Shaping an antibody Fv against a putative acyl carrier protein

The surface covered by this antibody Fv was a largely helical face of a bacterial putative acyl carrier protein. It offered leucine, alanine and phenylalanine side chains for packing, a glutamine for hydrogen bonding, and charged residues of both signs.

Target sequence: MELHERLEALFREVFDDERLVLTDETTARDISKWDSLAHINLMFSLEQAFGVRFKGNELADMKNIGELKAFLQAQQLR

Starting Fv: VH: QVQLVQSGAEVKKPGSSVKVSCKASGGSFNNLDHHWVRQAPGQGLEWIGRIFPLLGEANYNQKFKGRATITADKSTSTAYMELSSLRSEDTAVYYCARNGDGPSRAAEYWGQGTLVTVSS VL: QIQLTQSPSSLSASVGDRVTITCSASSSVGFFYWYQQKPGKAPKAWIYYTDNLLSGVPSRFSGSGSGTDYTLTISSLQPEDFATYYCQQSTSLPSTFGGGTKVEIK

Predicted complex (target, then binder):
Amino acid sequence: MELHERLEALFREVFDDERLVLTDETTARDISKWDSLAHINLMFSLEQAFGVRFKGNELADMKNIGELKAFLQAQQLR
Amino acid sequence: QVQLVQSGAEVKKPGSSVKVSCKASGGSFNNLDHHWVRQAPGQGLEWIGRIFPLLGEANYNQKFKGRATITADKSTSTAYMELSSLRSEDTAVYYCARNGDGPSRAAEYWGQGTLVTVSS
Amino acid sequence: QIQLTQSPSSLSASVGDRVTITCSASSSVGFFYWYQQKPGKAPKAWIYYTDNLLSGVPSRFSGSGSGTDYTLTISSLQPEDFATYYCQQSTSLPSTFGGGTKVEIK
């Protein structure tokens, strides 16, 4: 499964929205259910799925999905 | 309270297959890594592979690739590990383990183990 | 795959002794753990991310290290610390364990 497809599937599960669509320009503001609890759950799910660790506010400081993809691609993905 | 309960001990002949189950209760299943680890009698721990049930994605120790199959059933919160073409050196206790959902990300929760004995 | 070499493979020490177990990786690791296992039981996560103790782990345990060289230390060995200790890395798949260090009380 390609990285974008993996992220869409993961986001759909975390936000309980089977119709959620991601683009590289998608931001947290575009996802209304993205509150503090969802952010923690998303962070944990990404770390588990991809074998990465977000330091401090790294995830929150990413501008959009494009930046998240770049971060993940720079890692040794699972 | 998180519990992992594994299927019972098995005695198998060389060349056959075994499928061990691991039912999770008392916590999250889908968004956490589930691992399979074995330990031969008097030996150390050996990682077999993992699955991330949310995506259905599994990764294997190359030693077991081609013989090991790890799957998860999200509807029953149950992970499975099947090992084929069994040999006497596959005699071991097989553990399932789940990562913690806190800061550790370590395999914090372990099943009771399933003894698989391969003998002619 | 990253090989982990634990040293020593076993040791015998008296109650109150300082015990040090080492683990060397064949290449640099970032996600490094210690597990305790008692005979007949599943392993228990003991130390995560090099130096953080899991809940319920006594403060006499500590971890240290970076890159390829890691250490578990018991500052004052107690009878309940009789166990085998395993290091683990999960930086790179496959995840790997060290060969274990069996700690025996004299």
């Amino acid at each position: 499964m390609e990285l974008h497809e993996r992220l869409e599937a993961l986001f759909r599960e975390v936000f309980d929205d089977e119709r959620l669509v991601l683009t590289d320009e998608t931001t947290a503001r575009d996802i209304s259910k993205w509150d503090s609890l969802a952010h923690i759950n998303l962070m944990f799910s990404l770390e588990q799925a991809f074998g990465v660790r977000f330091k401090g506010n790294e995830l929150a400081d990413m501008k959009n999905i494009g930046e998240l993809k770049a971060f993940l691609q720079a890692q040794q993905l699972r | 309270q998180v519990q992992l309960v594994q299927s019972g001990a098995e005695v198998k002949k060389p060349g056959s297959s075994v499928k061990v189950s691991c039912k999770a209760s008392g916590g999250s299943f889908n968004n956490l890594d589930h691992h399979w680890v074995r330990q031969a009698p008097g030996q150390g721990l050996e990682w077999i592979g993992r699955i991330f049930p949310l995506l259905g994605e599994a990764n294997y120790n190359q030693k077991f690739k081609g013989r090991a199959t790890i799957t998860a059933d999200k509807s029953t919160s149950t992970a499975y590990m099947e090992l084929s073409s069994l040999r006497s050196e596959d005699t071991a206790v097989y553990y399932c383990a789940r990562n913690g959902d806190g800061p550790s990300r370590a395999a914090e929760y372990w099943g009771q183990g399933t003894l698989v004995t391969v003998s002619s | 795959q990253i090989q982990l070499t634990q040293s020593p493979s076993s040791l015998s020490a008296s109650v109150g002794d300082r015990v040090t177990i080492t683990c060397s990786a064949s290449s640099s690791v970032g996600f490094f753990y210690w597990y305790q296992q008692k005979p007949g039981k599943a392993p228990k996560a003991w130390i995560y991310y090099t130096d953080n103790l899991l809940s319920g782990v006594p403060s006499r345990f500590s971890g240290s290290g970076s890159g390829t060289d890691y250490t578990l230390t018991i500052s004052s060995l107690q009878p309940e610390d009789f166990a085998t200790y395993y290091c683990q890395q999960s930086t790179s798949l496959p995840s790997t364990f060290g060969g274990g260090t069996k700690v025996e009380i004299k």

All structures and outcomes here were computed, and none was measured at the bench. Residues are numbered sequentially along each chain, without an antibody numbering scheme.

At the start, heavy-chain F52, L54 and L55 in CDR-H2 lay against target A9, L10, E13, S45, Q48 and A49. Heavy-chain D33, R50 and N99 all hydrogen-bonded to target Q48, while heavy-chain E57 and R105 formed salt bridges with target R6 and E47, respectively. Light-chain F31 and Y49 rested against target R53.

1. Heavy-chain L32N with light-chain S92D gave a better predicted binder and became the running best. In CDR-H1, the leucine had only grazed target Q48, whereas the asparagine hydrogen-bonded to it, a natural pairing of amides. The CDR-L3 replacement gave up a marginal contact with target Q76. Elsewhere, heavy-chain N30 gained a hydrogen bond to target E13 and heavy-chain R105 lost its salt bridge, so the new bond to Q48 was just one plausible contributor.

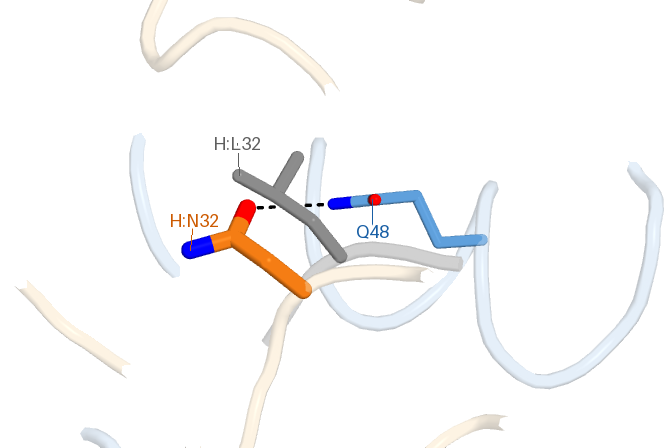
Heavy-chain L32N beside target Q48, with the old side chain in gray, the new one in orange and the target's residues in blue. Dashes in these pictures mark polar contacts in a single prediction; the text follows the consensus of the predictions, so the two can differ.

2. Heavy-chain N31H/R105H weakened predicted binding. In CDR-H1, H31 kept the hydrogen bond to target S45. In CDR-H3, the arginine had bonded to the backbone of target E47 and V52, but the shorter histidine reached only E47. The recently acquired bonds from heavy-chain N30 and N32 also disappeared, which may have outweighed a new salt bridge between heavy-chain K74 and target E13.

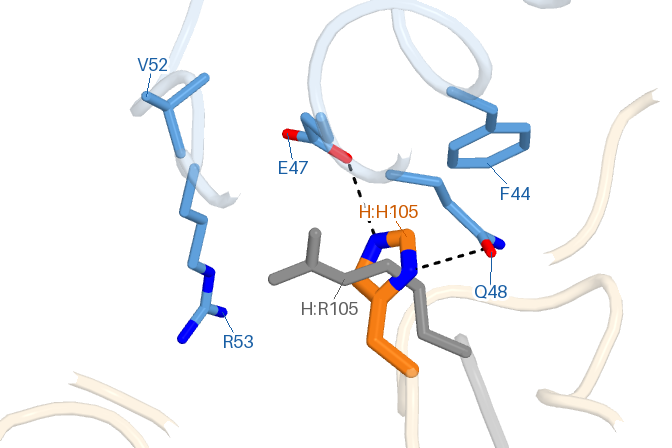
Heavy-chain R105H near target F44, E47, V52 and R53.

3. Heavy-chain N31I/P103Y with light-chain S90E was predicted to be helpful, and all three were carried forward. I31 exchanged the asparagine's bond to target S45 for packing against E13 and a backbone hydrogen bond to Q48. In CDR-H3, Y103 covered target M43 as well as the F44 that proline had touched. In CDR-L3, E90 formed a salt bridge with target R53, where serine had made no lasting contact. Added nonpolar surface and charge pairing could both have contributed.

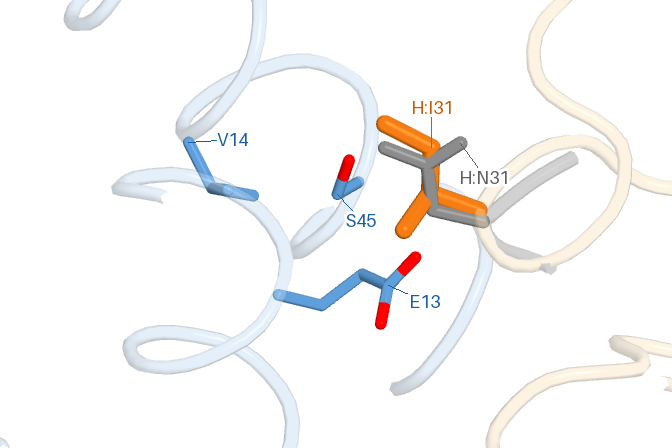
Heavy-chain N31I with target E13, V14 and S45.

4. Heavy-chain I31R/R50Y was a far poorer predicted binder, and it could not be placed reliably on the target. It put a long, charged side chain where isoleucine had packed against target E13, and removed the CDR-H2 arginine that bonded to the backbone of target Q48. Either replacement could have been responsible.

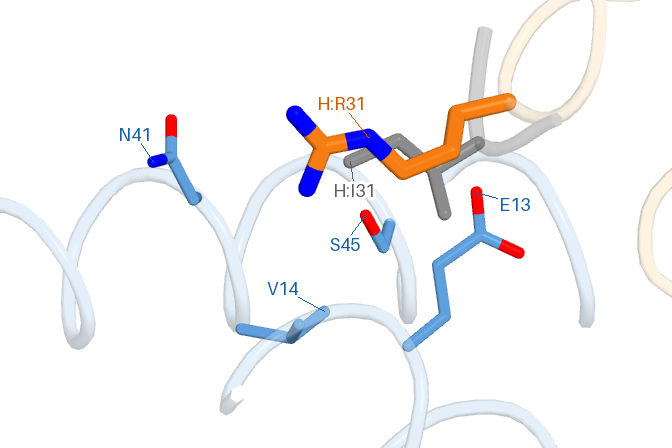
Heavy-chain I31R with target E13, V14, N41 and S45.

5. With heavy-chain E57Q and light-chain E90Q, predicted binding was much weaker, and no trustworthy arrangement of the complex emerged. The glutamates had paired with target R6 and R53, respectively. Because glutamine keeps roughly the same shape without the charge, I inferred that at least one of these salt bridges mattered.

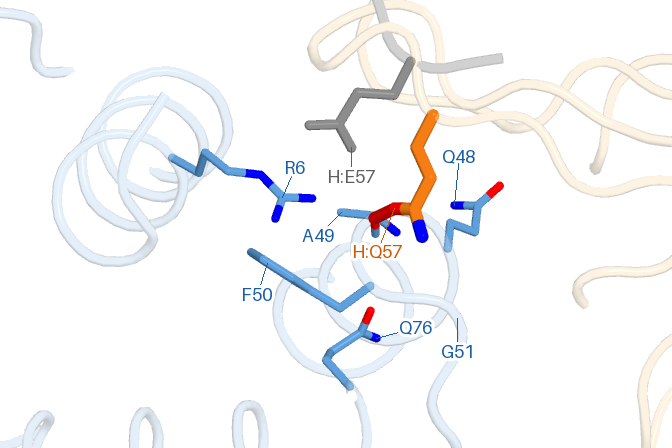
Heavy-chain E57Q near target R6, Q48, A49 and F50.

6. Heavy-chain L55F/D101E strengthened predicted binding and became the running best. In CDR-H2, phenylalanine kept the leucine's contact with target R6 and extended to A49. In CDR-H3, D101 had brushed target F44, and E101 made no persistent contact. Heavy-chain I31 also settled against target L10 and V14, and heavy-chain Y103 against target I40, although heavy-chain N99 lost its bond to target Q48. Broader hydrophobic packing seemed the likeliest explanation.

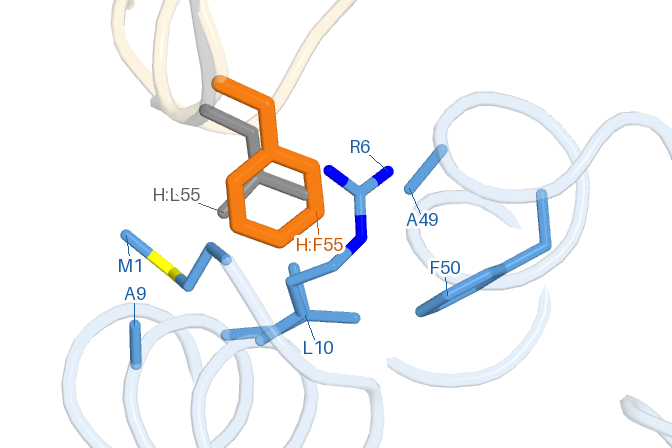
Heavy-chain L55F among target R6, A9, L10, A49 and F50.

7. Light-chain L54Q/L93Y/P94S was predicted to be harmful. None of these positions, 54 in CDR-L2 and the others in CDR-L3, had steadily engaged the target in the running best. Y93 now lay against target F50 and hydrogen-bonded to its backbone and to target Q76. However, the Fv shifted, separating heavy-chain I31 from target V14 and heavy-chain D33 from target Q48. The new contacts apparently came at the expense of more useful ones.

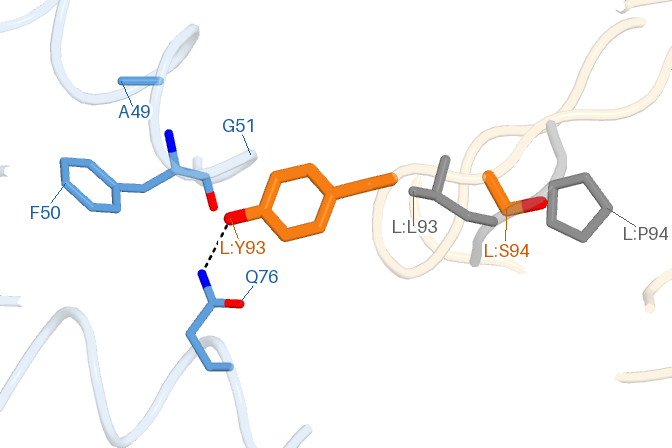
Light-chain L93Y/P94S near target A49, F50, G51 and Q76, with the old binder laid onto the new pose.

8. Heavy-chain D33L with light-chain L93Y made a poorer predicted binder. This time the tyrosine, like the leucine before it, found no stable partner. In CDR-H1, L33 preserved the aspartate's packing and backbone bond with target Q48, but heavy-chain R50 lost its own bond to that residue and heavy-chain I31 left target V14. The aspartate may have helped to position its neighbours.

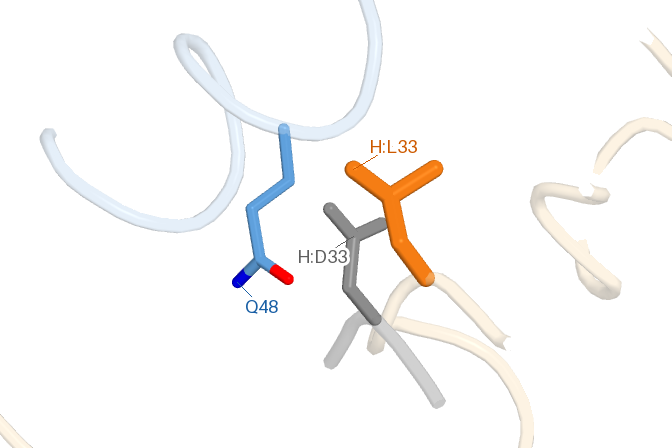
Heavy-chain D33L beside target Q48.

9. Predicted binding was also weaker for heavy-chain D33L with light-chain T91N/D92G. Neither CDR-L3 position held the target before or after. L33 again kept its contacts with target Q48, and again heavy-chain R50 let go, while heavy-chain I31 lost both target L10 and V14. New hydrogen bonds from heavy-chain N32 to target Q48 and light-chain Y49 to target R53 evidently did not compensate.

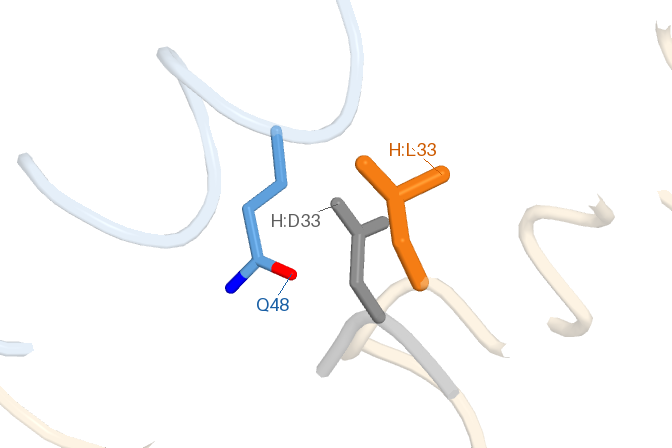
Target Q48 and the heavy-chain D33L replacement.

10. Heavy-chain R105D with light-chain D92G was predicted to be very harmful. The light-chain position stayed clear of the target. D105 still touched target F44, but traded the arginine's salt bridge with target E47 for one with R53. That looked like a fair exchange, so the contacts did not explain the size of the loss. Repulsion from target E47 was one possibility.

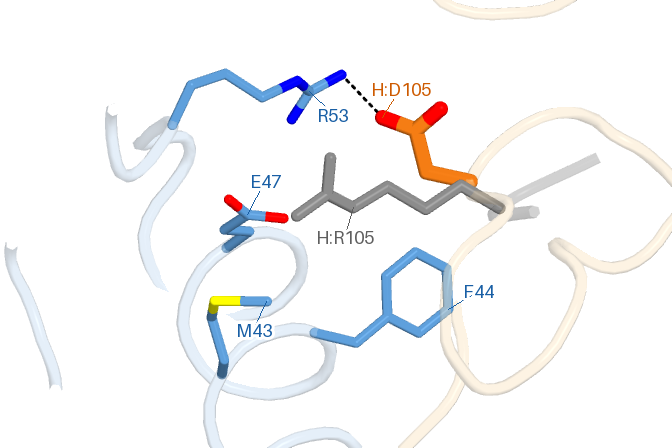
Heavy-chain R105D with target M43, F44, E47 and R53.

11. Light-chain T91N/D92G alone was predicted to be harmless, but brought no gain and was not kept. Neither the old nor the new residues made a sustained target contact. This mutant was a useful control: it pointed to heavy-chain D33L as the liability in mutant 9 and, less directly, to heavy-chain R105D in mutant 10.

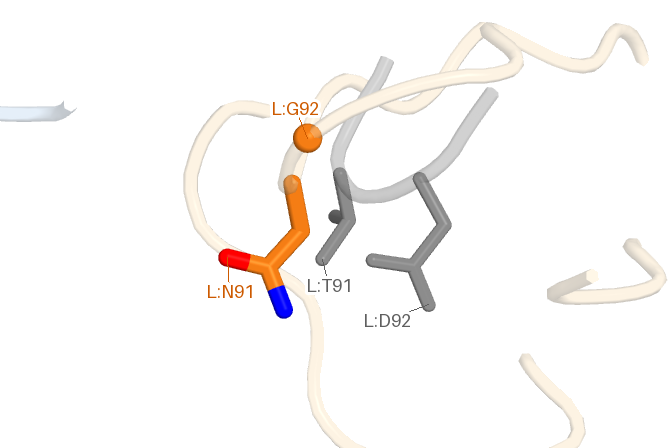
Light-chain T91N/D92G, with no target residue close enough to be drawn.

12. Heavy-chain F55S with light-chain F31N produced a much poorer predicted binder, whose position on the target was uncertain. F55 had covered target R6 and A49, and F31 in CDR-L1 had lain against target R53. Aromatic rings offer arginine a broad packing surface that small polar side chains cannot, so the loss of one or both rings probably accounted for the result.

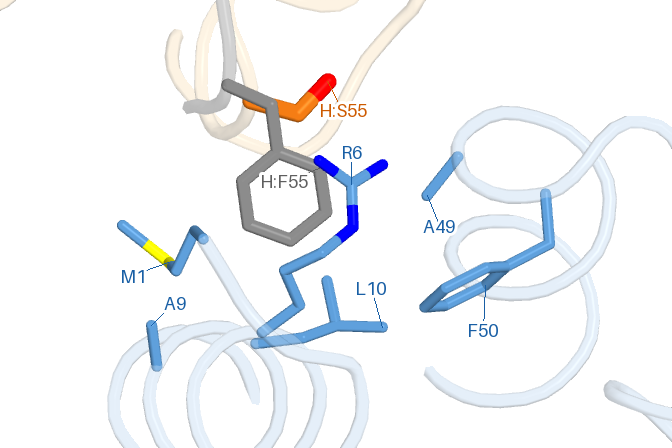
Heavy-chain F55S near target R6, L10 and A49, with the mutant laid onto the earlier design's pose.

13. Heavy-chain Y103I/S104N left predicted binding about the same, and the running best stood. The tyrosine's packing against target I40 gave way to glancing contacts with I40 and F44, and N104 lost the serine's slight touch on F44. Heavy-chain N99 regained its bond to target Q48. Either that offset the losses, or this part of CDR-H3 was tolerant.

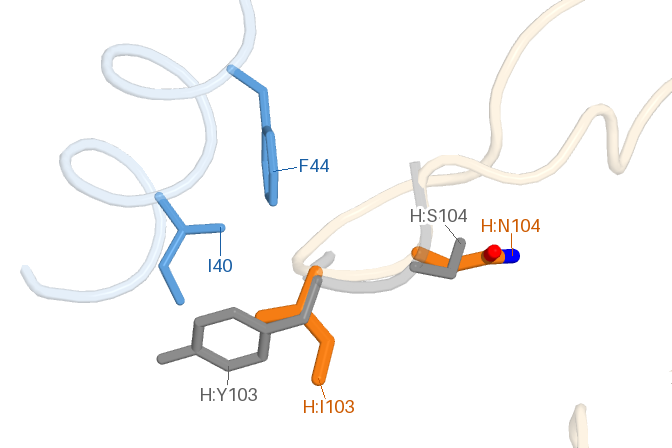
Heavy-chain Y103I/S104N beside target I40 and F44.

14. Heavy-chain I31P/D33L made predicted binding far weaker. Isoleucine had contacted target L10, E13 and V14 and made a backbone hydrogen bond to S45, but proline retained only E13. L33 still touched target Q48, though both it and heavy-chain R50 lacked the earlier bonds there. Proline restricts the backbone and has no amide hydrogen, so it may have distorted CDR-H1 and compounded the cost of D33L.

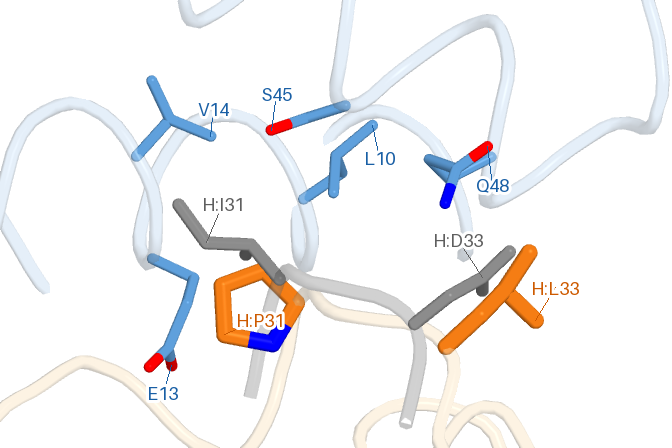
Heavy-chain I31P/D33L with target L10, E13, V14, S45 and Q48.

15. Heavy-chain N30G/F55Y was a poorer predicted binder. Glycine in CDR-H1 gave up the asparagine's packing and hydrogen bond with target E13, which now paired with heavy-chain K74. Y55 kept the phenylalanine's contacts, adding target L10 and a bond to the backbone of target R6. The loss of N30 was the more obvious suspect, although a hydroxyl on a nonpolar patch could also have carried a cost.

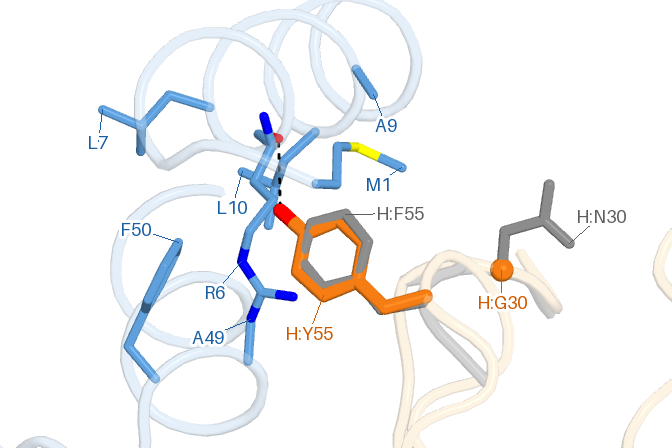
Heavy-chain N30G/F55Y with target R6, A9, L10 and A49.

16. Heavy-chain N32Y/F52S/F55Y was predicted to be severely harmful. F52 had spanned target L10, Q48 and A49, and serine held none of them. Y32 packed more fully against target Q48, while Y55 left target A49 for M1 and bonded to the backbone of R6. The Fv moved, breaking the contacts of heavy-chain I31 with target V14 and heavy-chain D33 with target Q48. Removal of the F52 ring was a likely cause, though it was never tested alone.

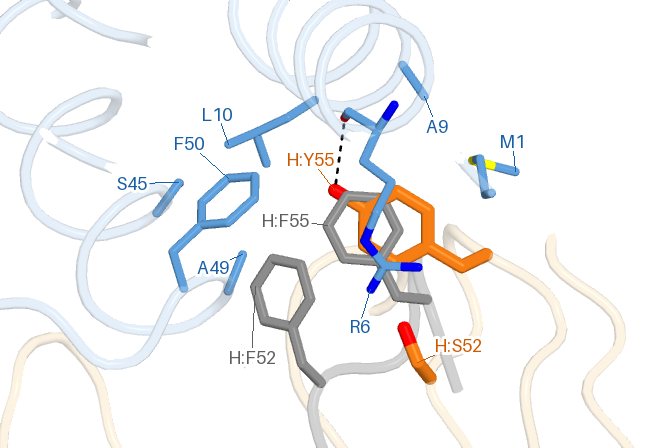
Heavy-chain F52S/F55Y among target M1, R6, L10, S45 and A49.

The best design overall was mutant 6, which carried heavy-chain N31I/L32N/L55F/D101E/P103Y and light-chain S90E/S92D. It was a far better predicted binder than the starting Fv, with moderate confidence in the modelled interface.

Final Fv: VH: QVQLVQSGAEVKKPGSSVKVSCKASGGSFNINDHHWVRQAPGQGLEWIGRIFPLFGEANYNQKFKGRATITADKSTSTAYMELSSLRSEDTAVYYCARNGEGYSRAAEYWGQGTLVTVSS VL: QIQLTQSPSSLSASVGDRVTITCSASSSVGFFYWYQQKPGKAPKAWIYYTDNLLSGVPSRFSGSGSGTDYTLTISSLQPEDFATYYCQQETDLPSTFGGGTKVEIK

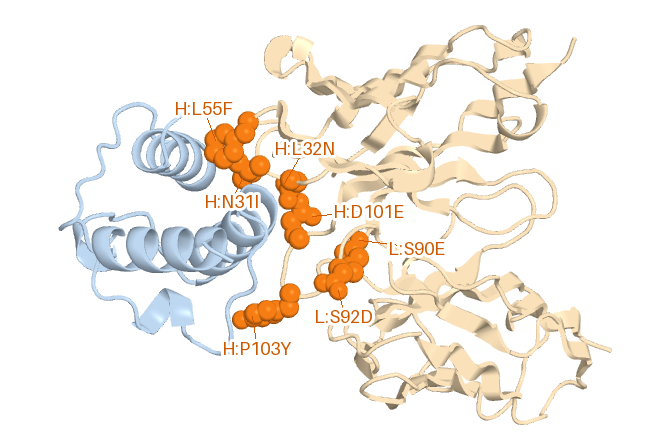
The whole final complex, with the target in pale blue, the binder in pale orange and the side chains that differ from the start as orange spheres.

The predictions favored a hydrophobic core of heavy-chain I31, F52, L54 and F55 over target A9, L10, V14 and A49 and the side chains of R6 and E13. Beside it, they favored hydrogen bonds from heavy-chain N30 to target E13 and from heavy-chain D33 and R50 to target Q48. Complementary charges completed the site: heavy-chain E57 at target R6, heavy-chain R105 at target E47, and light-chain E90 alongside aromatic F31 at target R53, although E90 ended with a backbone hydrogen bond in place of its salt bridge. Most of these preferences were inferred from combined replacements.

Light-chain positions 91 and 92 and heavy-chain positions 103 and 104 tolerated some change. The predictions argued against small polar residues in place of the core aromatics, neutralized or reversed charges, arginine or proline at heavy-chain 31, leucine at heavy-chain 33, and new light-chain contacts that drew CDR-H1 away from target V14 and Q48.